# Side-chain choices in a minibinder for a bacteriocin immunity protein

The target is a bacteriocin immunity protein from Loigolactobacillus.

Target sequence: MKWYAGGTERGKQAVELLTELINHLNNDNELPLKQLLFQFHQEIAAQSQSIPYILSRMNVAVAKVMRENKIVVDADNEARLKSLMALVEIKWGY

Starting binder: NREFREFFEKVIEILDNYDFENIEKSLEKLYFAVLRIQLLIVFGGLNDDEIAENVEEIAQKIWQIVEAKSKEEAKKIWEELYKFAKSLL

Folding the sequences together gives this model.
């Protein structure tokens, strides 16, 4: 069974949400989060690992960077982040 | 903290019912549990560095199981994850 089969579609959705977040995280205190998201944007585009694995690592890293730097984002970026992080829950296969 | 205890208990429950011959359902449940606790950490005001690090360790071991090269390796990592999760209760 190839449980990665949905990963390409998830990758496309993630790149779109990452692009939106990167373009709208413009406060100086958001810079560590913006830089982190740019790194994951590049990892997903390169497909160096399976997309679900990259997304799982991304969710952990986002939670850590926001906690350590006390980053609070506006409502629009919060919704984008929730949508991005939720991509890991998409059911495997058909 | 009640949310963290519930999370660790959920992980243990999923691991007790883990099906190495059909891992899809167990992985879905594990990733959903991890997502929910991460959302509480990020947006729900659940700020505890030690517990957040323990959630990270659990997430990493889940992916080590997924990437295991054999059933024997996967089962060893499962045992480590199970012991780790139980130690946090």

All structures and mutation effects here are computed predictions, not measurements.

## Round 1: Glu56 to Gln

Does changing the binder's Glu56 to Gln favour binding or disfavour it?

Prediction: Disfavours it. Both side chains reach from binder helix 3 to target Val60, and the variant even adds contacts with target Ile90 and Trp92. The contacts do not explain the loss, though the missing negative charge may matter. The starting design remains the parent, the best so far.

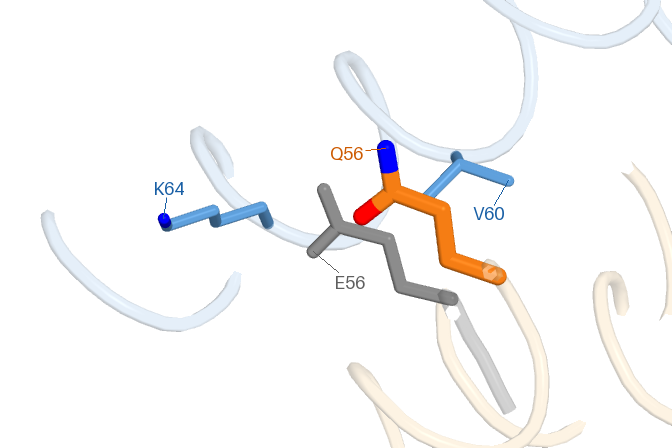
Glu56 to Gln, with the old side chain gray, the new one orange, and target Val60 and Lys64 blue. Only one of the repeated predictions is pictured each time, with dashes for its possible hydrogen bonds; a bond that most other predictions lack is treated as absent in the text.

## Round 2: Glu24 to Met, Leu39 to Asp

Is this binder improved by Glu24 to Met with Leu39 to Asp?

Prediction: It appears not; binding worsens greatly. In the parent, these helix 2 residues touch target Trp92 and Met85, respectively. The variant cannot be placed reliably. A charge against greasy Met85 is a plausible cause, but neither mutation is tested alone.

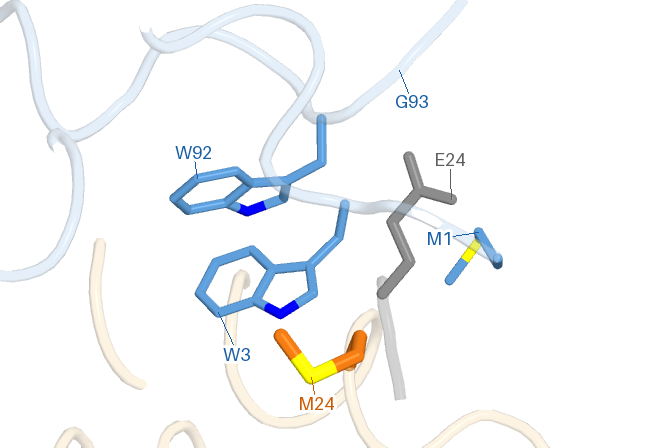
Glu24 to Met, overlaid on the parent's pose, near target Trp3 and Trp92.

## Round 3: Gln38 to Thr, Phe43 to Arg

Is a binder with Gln38 to Thr and Phe43 to Arg likely to gain or lose affinity?

Prediction: Likely to lose a great deal. On helix 2, Gln38 meets target Asn59 and Val60, while Phe43 lies against target Glu78, Leu81 and Lys82. No dependable complex emerges, perhaps because threonine is too short or arginine cannot replace the ring's packing.

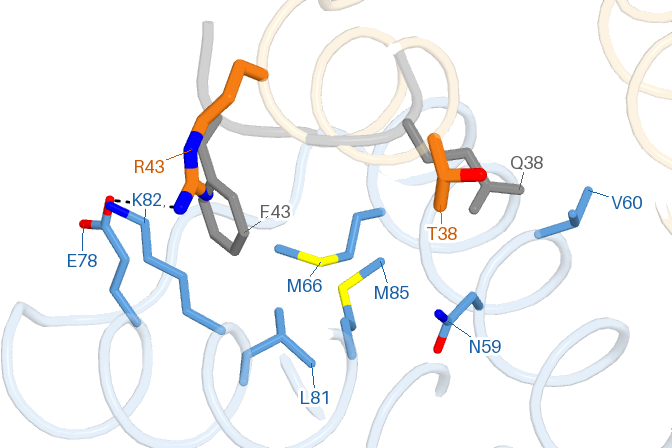
Gln38 to Thr and Phe43 to Arg, with target Asn59, Val60, Glu78, Leu81 and Lys82.

## Round 4: Phe43 to Glu, Trp63 to Gly

With Phe43 to Glu and Trp63 to Gly, does the binder hold on more tightly?

Prediction: Seemingly not; its grip loosens sharply. Phe43's ring goes, as does that of Trp63, which covers target Pro52 and Tyr53 from helix 3. Losing so much nonpolar surface may be why the binder's placement becomes uncertain.

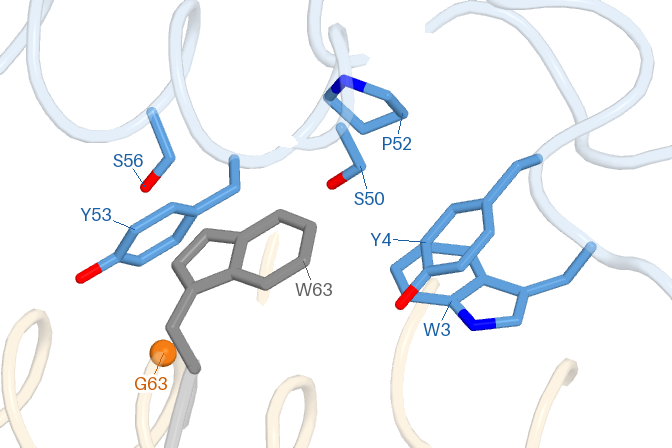
Trp63 to Gly, overlaid on the parent's pose, near target Pro52, Tyr53 and Ser56.

## Round 5: Leu39 to Val, Glu56 to His

Would Leu39 to Val with Glu56 to His hurt how this binder sticks?

Prediction: Yes, it is expected to hurt. Valine may fall short of target Met85, and histidine removes the acid beside target Val60, but the modelled complex is too uncertain to show new contacts.

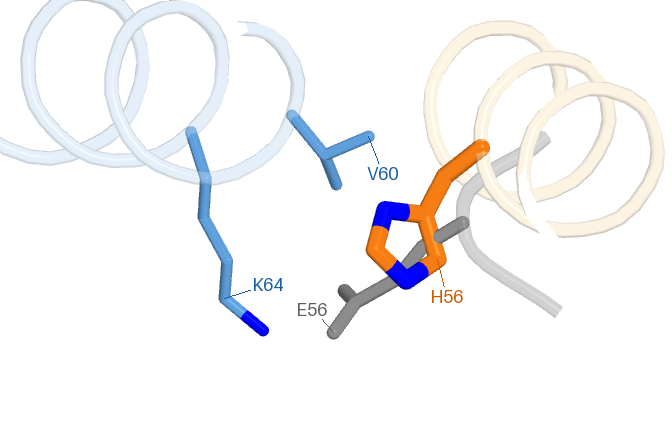
Glu56 to His beside target Val60 and Lys64.

## Round 6: Glu24 to Asn, Leu35 to Ile

Do Glu24 to Asn and Leu35 to Ile, both on binder helix 2, favour binding or disfavour it?

Prediction: They disfavour it. Asn24 still touches target Trp92. Ile35 keeps target Val88 and Glu89 but loses Met85 and Ala86, suggesting that branching near the backbone fits poorly here.

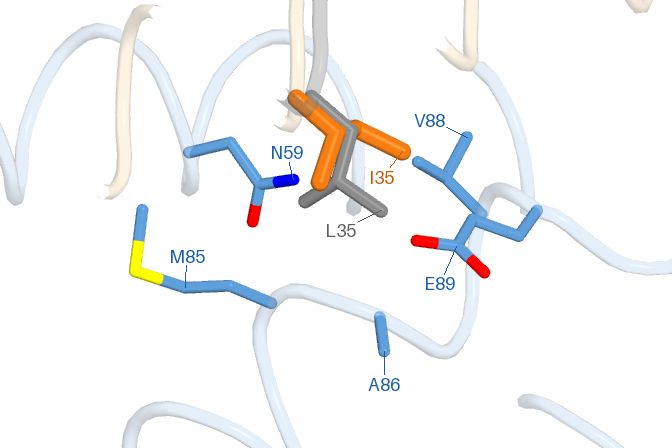
Leu35 to Ile among target Met85, Ala86, Val88 and Glu89.

## Round 7: Phe43 to Ile, Glu67 to Ser

Is this binder improved by Phe43 to Ile with Glu67 to Ser?

Prediction: It appears not; binding worsens severely. The variant has no trustworthy placement. Glu67, on helix 3, only grazes target Tyr53, so suspicion falls on binder position 43, where being hydrophobic may not suffice.

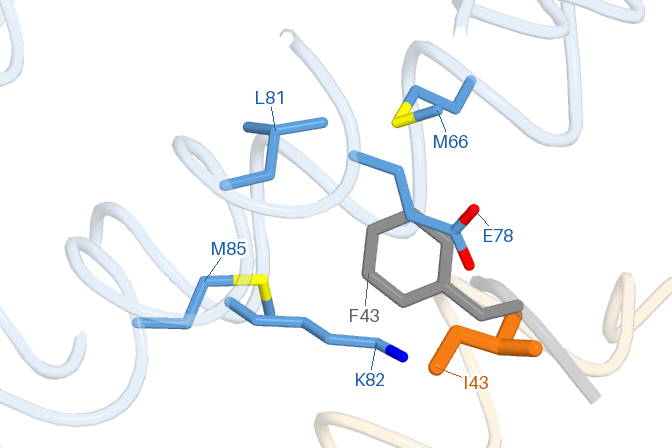
Phe43 to Ile against target Glu78, Leu81 and Lys82.

## Round 8: Glu28 to Leu

Is the binder likely to gain or lose affinity with Glu28 to Leu?

Prediction: Likely to lose it. Glu28, on helix 2, touches target Lys91 and Trp92 and hydrogen-bonds to the latter's backbone. Leucine cannot make that bond and keeps only the Trp92 packing, which probably explains the cost. Binder Leu35 also loses target Val88. The starting design is still the parent.

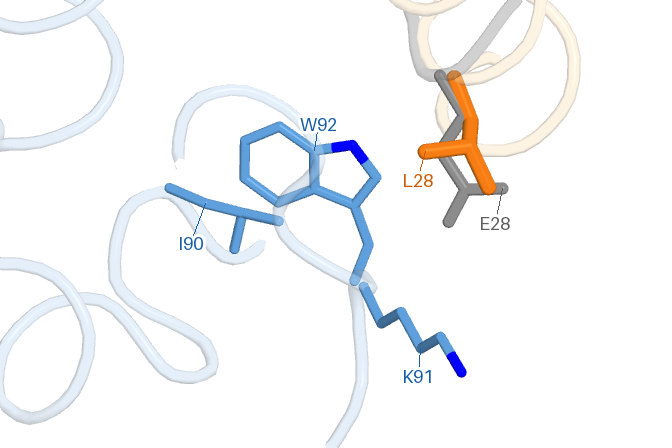
Glu28 to Leu beside target Ile90, Lys91 and Trp92.

## Round 9: Leu35 to Asn

With Leu35 to Asn, does the binder hold on more tightly?

Prediction: Seemingly yes, by a wide margin. Leucine simply rests against target Met85, Ala86, Val88 and Glu89. Asparagine keeps the Val88 contact and hydrogen-bonds to target Asn59, Glu89 and the Met85 backbone. Its amide, both donor and acceptor, apparently satisfies polar groups that leucine cannot.

Binder Tyr31 also gains target Pro52, Tyr53 and Ser56, while binder Trp63 leaves Pro52. This variant becomes the parent.

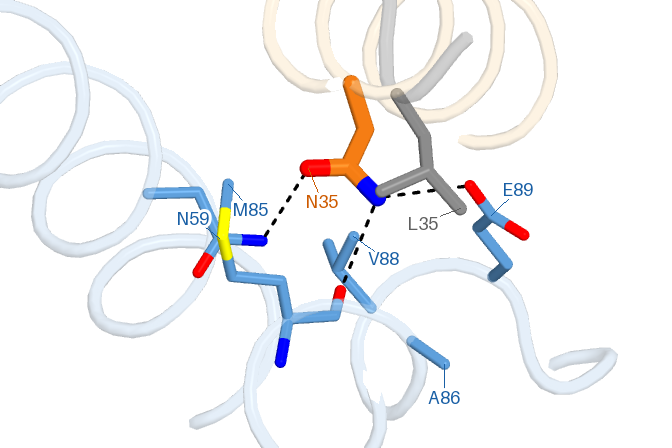
Leu35 to Asn among target Asn59, Met85, Val88 and Glu89.

## Round 10: Phe32 to Leu, Leu39 to Tyr

Would Phe32 to Leu with Leu39 to Tyr hurt how this binder sticks?

Prediction: Yes, it should hurt. On helix 2, Leu32 retains contact with target Glu89, but Tyr39 trades target Met85 for Lys82, with binder Phe43 now reaching Met85. Tyrosine may be too bulky for leucine's place.

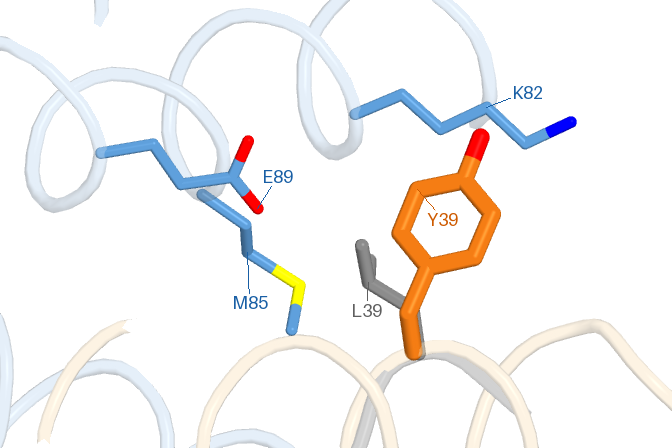
Leu39 to Tyr near target Lys82, Met85 and Glu89.

## Round 11: Phe43 to Tyr, Glu56 to Asp

Do the binder mutations Phe43 to Tyr and Glu56 to Asp favour binding or disfavour it?

Prediction: They strongly disfavour it. In this parent, Glu56 forms salt bridges with target Lys64 and Arg67, which shorter aspartate may miss. Tyrosine's hydroxyl may also sit poorly near target Leu81. Without a reliable structure, both remain conjectures.

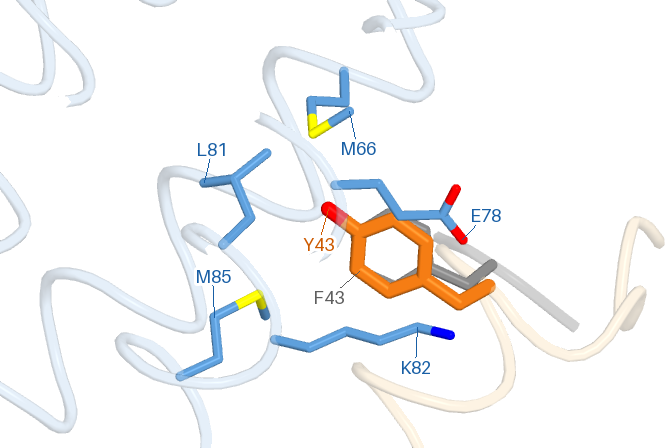
Phe43 to Tyr among target Met66, Glu78, Leu81 and Lys82.

## Round 12: Phe32 to Val, Val66 to Ala

Is this binder improved by Phe32 to Val with Val66 to Ala?

Prediction: It appears so. Both smaller residues keep their partners: target Glu89 for Val32, and target Tyr53 for Ala66 on helix 3. Binder Leu27 and Glu28 leave target Trp92, and Glu28 gains target Pro52. Less bulk may let the helices settle better, though neither mutation can be credited alone. Both are carried forward.

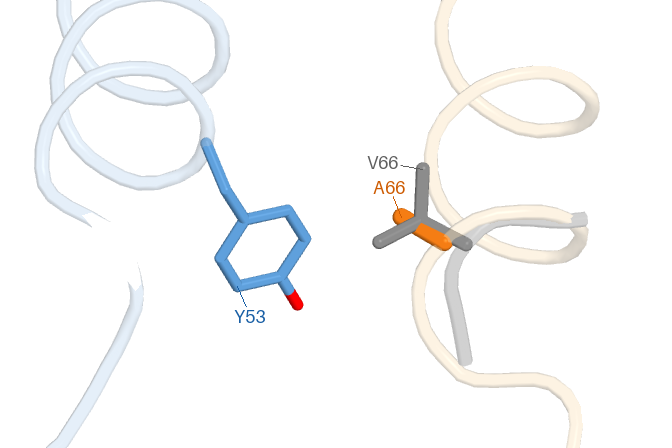
Val66 to Ala beside target Tyr53.

## Round 13: Asn35 to Phe, Glu56 to Met

Is a binder with Asn35 to Phe and Glu56 to Met likely to gain or lose affinity?

Prediction: Likely to lose it. Phe35 touches target Met85, Ala86, Val88 and Glu89 without asparagine's hydrogen bonds. Met56 touches target Val60 and Lys64 without glutamate's salt bridges. Packing apparently does not repay the lost polar interactions.

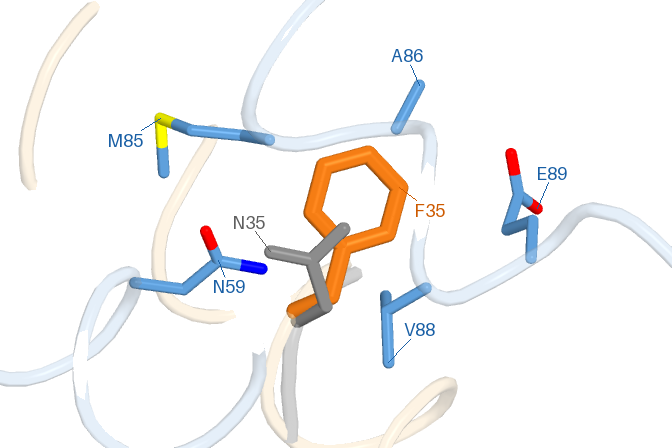
Asn35 to Phe among target Asn59, Met85, Val88 and Glu89.

## Round 14: Glu28 to Asp

With Glu28 to Asp, does the binder hold on more tightly?

Prediction: Seemingly not; its grip stays similar. Glu28 now forms a salt bridge with target Arg10 and leans on target Pro52, whereas aspartate only brushes Pro52. Those contacts may matter little, or the retained charge may suffice. The parent keeps Glu28.

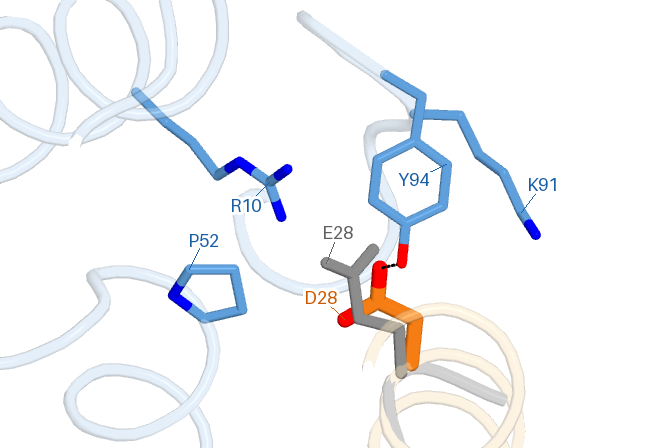
Glu28 to Asp near target Arg10 and Pro52.

## Round 15: Val42 to Ile, Ala66 to Leu

Would Val42 to Ile with Ala66 to Leu hurt how this binder sticks?

Prediction: Yes, it is expected to hurt. On helix 2, Ile42 keeps target Ala63 and Met66 and adds Met85. Leu66 still meets target Tyr53, but binder Glu28 loses target Pro52. Extra bulk may nudge the helices out of place.

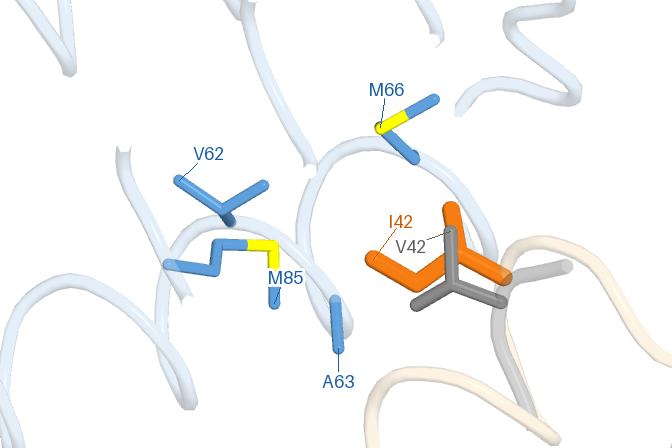
Val42 to Ile against target Ala63, Met66 and Met85.

## Round 16: Phe8 to Leu, Ile41 to Phe

Do the binder mutations Phe8 to Leu and Ile41 to Phe favour binding or disfavour it?

Prediction: They favour it. Position 8, on helix 1, has no lasting target contact before or after. Position 41, on helix 2, goes from none to skimming target Ala63 and Arg67.

The benefit may be indirect: binder Val42 and Phe43 gain target Met85, and binder Asn35 adds packing against target Asn59, although target Arg67 loses binder Ala52 and its salt bridge to binder Glu56. Both mutations enter the parent.

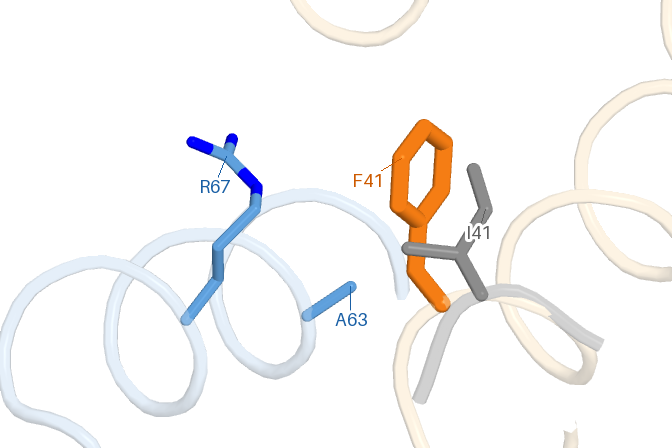
Ile41 to Phe near target Ala63 and Arg67.

## Round 17: Trp63 to Ile

Is this binder improved by Trp63 to Ile?

Prediction: It appears not; binding worsens greatly. Tryptophan spans target Tyr53, Ser56, Arg57 and Val60 and hydrogen-bonds to Ser56. Isoleucine reaches only Arg57, and other contacts shift, breaking the bridge from binder Glu28 to target Arg10. This patch seems to need a broad ring.

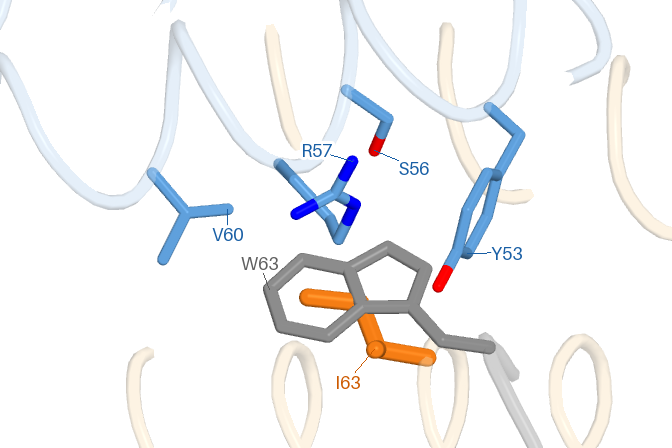
Trp63 to Ile against target Tyr53, Ser56, Arg57 and Val60.

## Round 18: Asn35 to Val, Glu56 to His

Is a binder with Asn35 to Val and Glu56 to His likely to gain or lose affinity?

Prediction: Likely to lose it. Val35 touches target Asn59, Met85, Val88 and Glu89 but gives up the hydrogen bonds. His56 loses the salt bridge to target Lys64 and scarcely reaches target Val60. Missing polar partnerships are again the probable cause, and the parent stands.

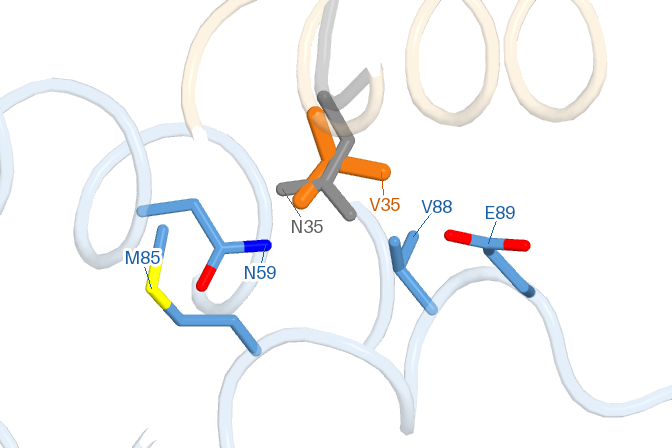
Asn35 to Val among target Asn59, Met85, Val88 and Glu89.

## What this target wants from a binder

The best design comes from round 16 and is predicted to bind far better than the start. It carries Phe8 to Leu, Phe32 to Val, Leu35 to Asn, Ile41 to Phe and Val66 to Ala.

Final binder: NREFREFLEKVIEILDNYDFENIEKSLEKLYVAVNRIQLLFVFGGLNDDEIAENVEEIAQKIWQIAEAKSKEEAKKIWEELYKFAKSLL

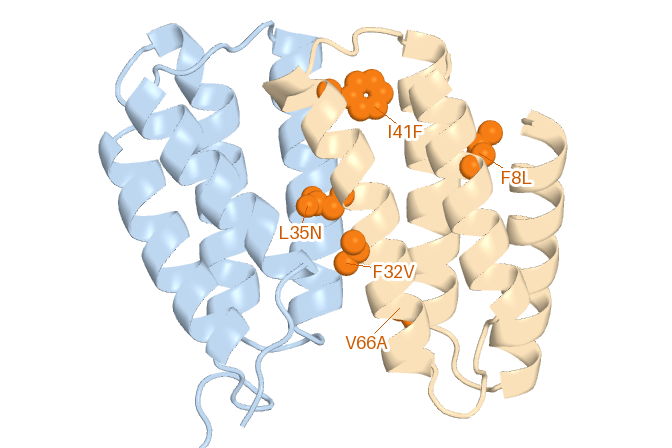
The final complex, with the target pale blue, the binder pale orange, and side chains that differ from the start as orange spheres.

The predictions favour an interface carried by binder helices 2 and 3. Single mutations give the clearest advice: a small amide at 35 to hydrogen-bond with target Asn59, Glu89 and the Met85 backbone, tryptophan at 63 over target Tyr53 to Val60, glutamate at 56 facing target Lys64, and an acid at 28.

Paired mutations point, less certainly, to binder Leu39, Val42 and Phe43 around target Met85, small side chains at binder positions 32 and 66, and Leu8 together with Phe41. The predictions argue against trading polar partnerships for nonpolar packing, enlarging binder positions 42 and 66 together, and above all replacing binder Trp63 or Phe43, since every variant lacking either fares far worse.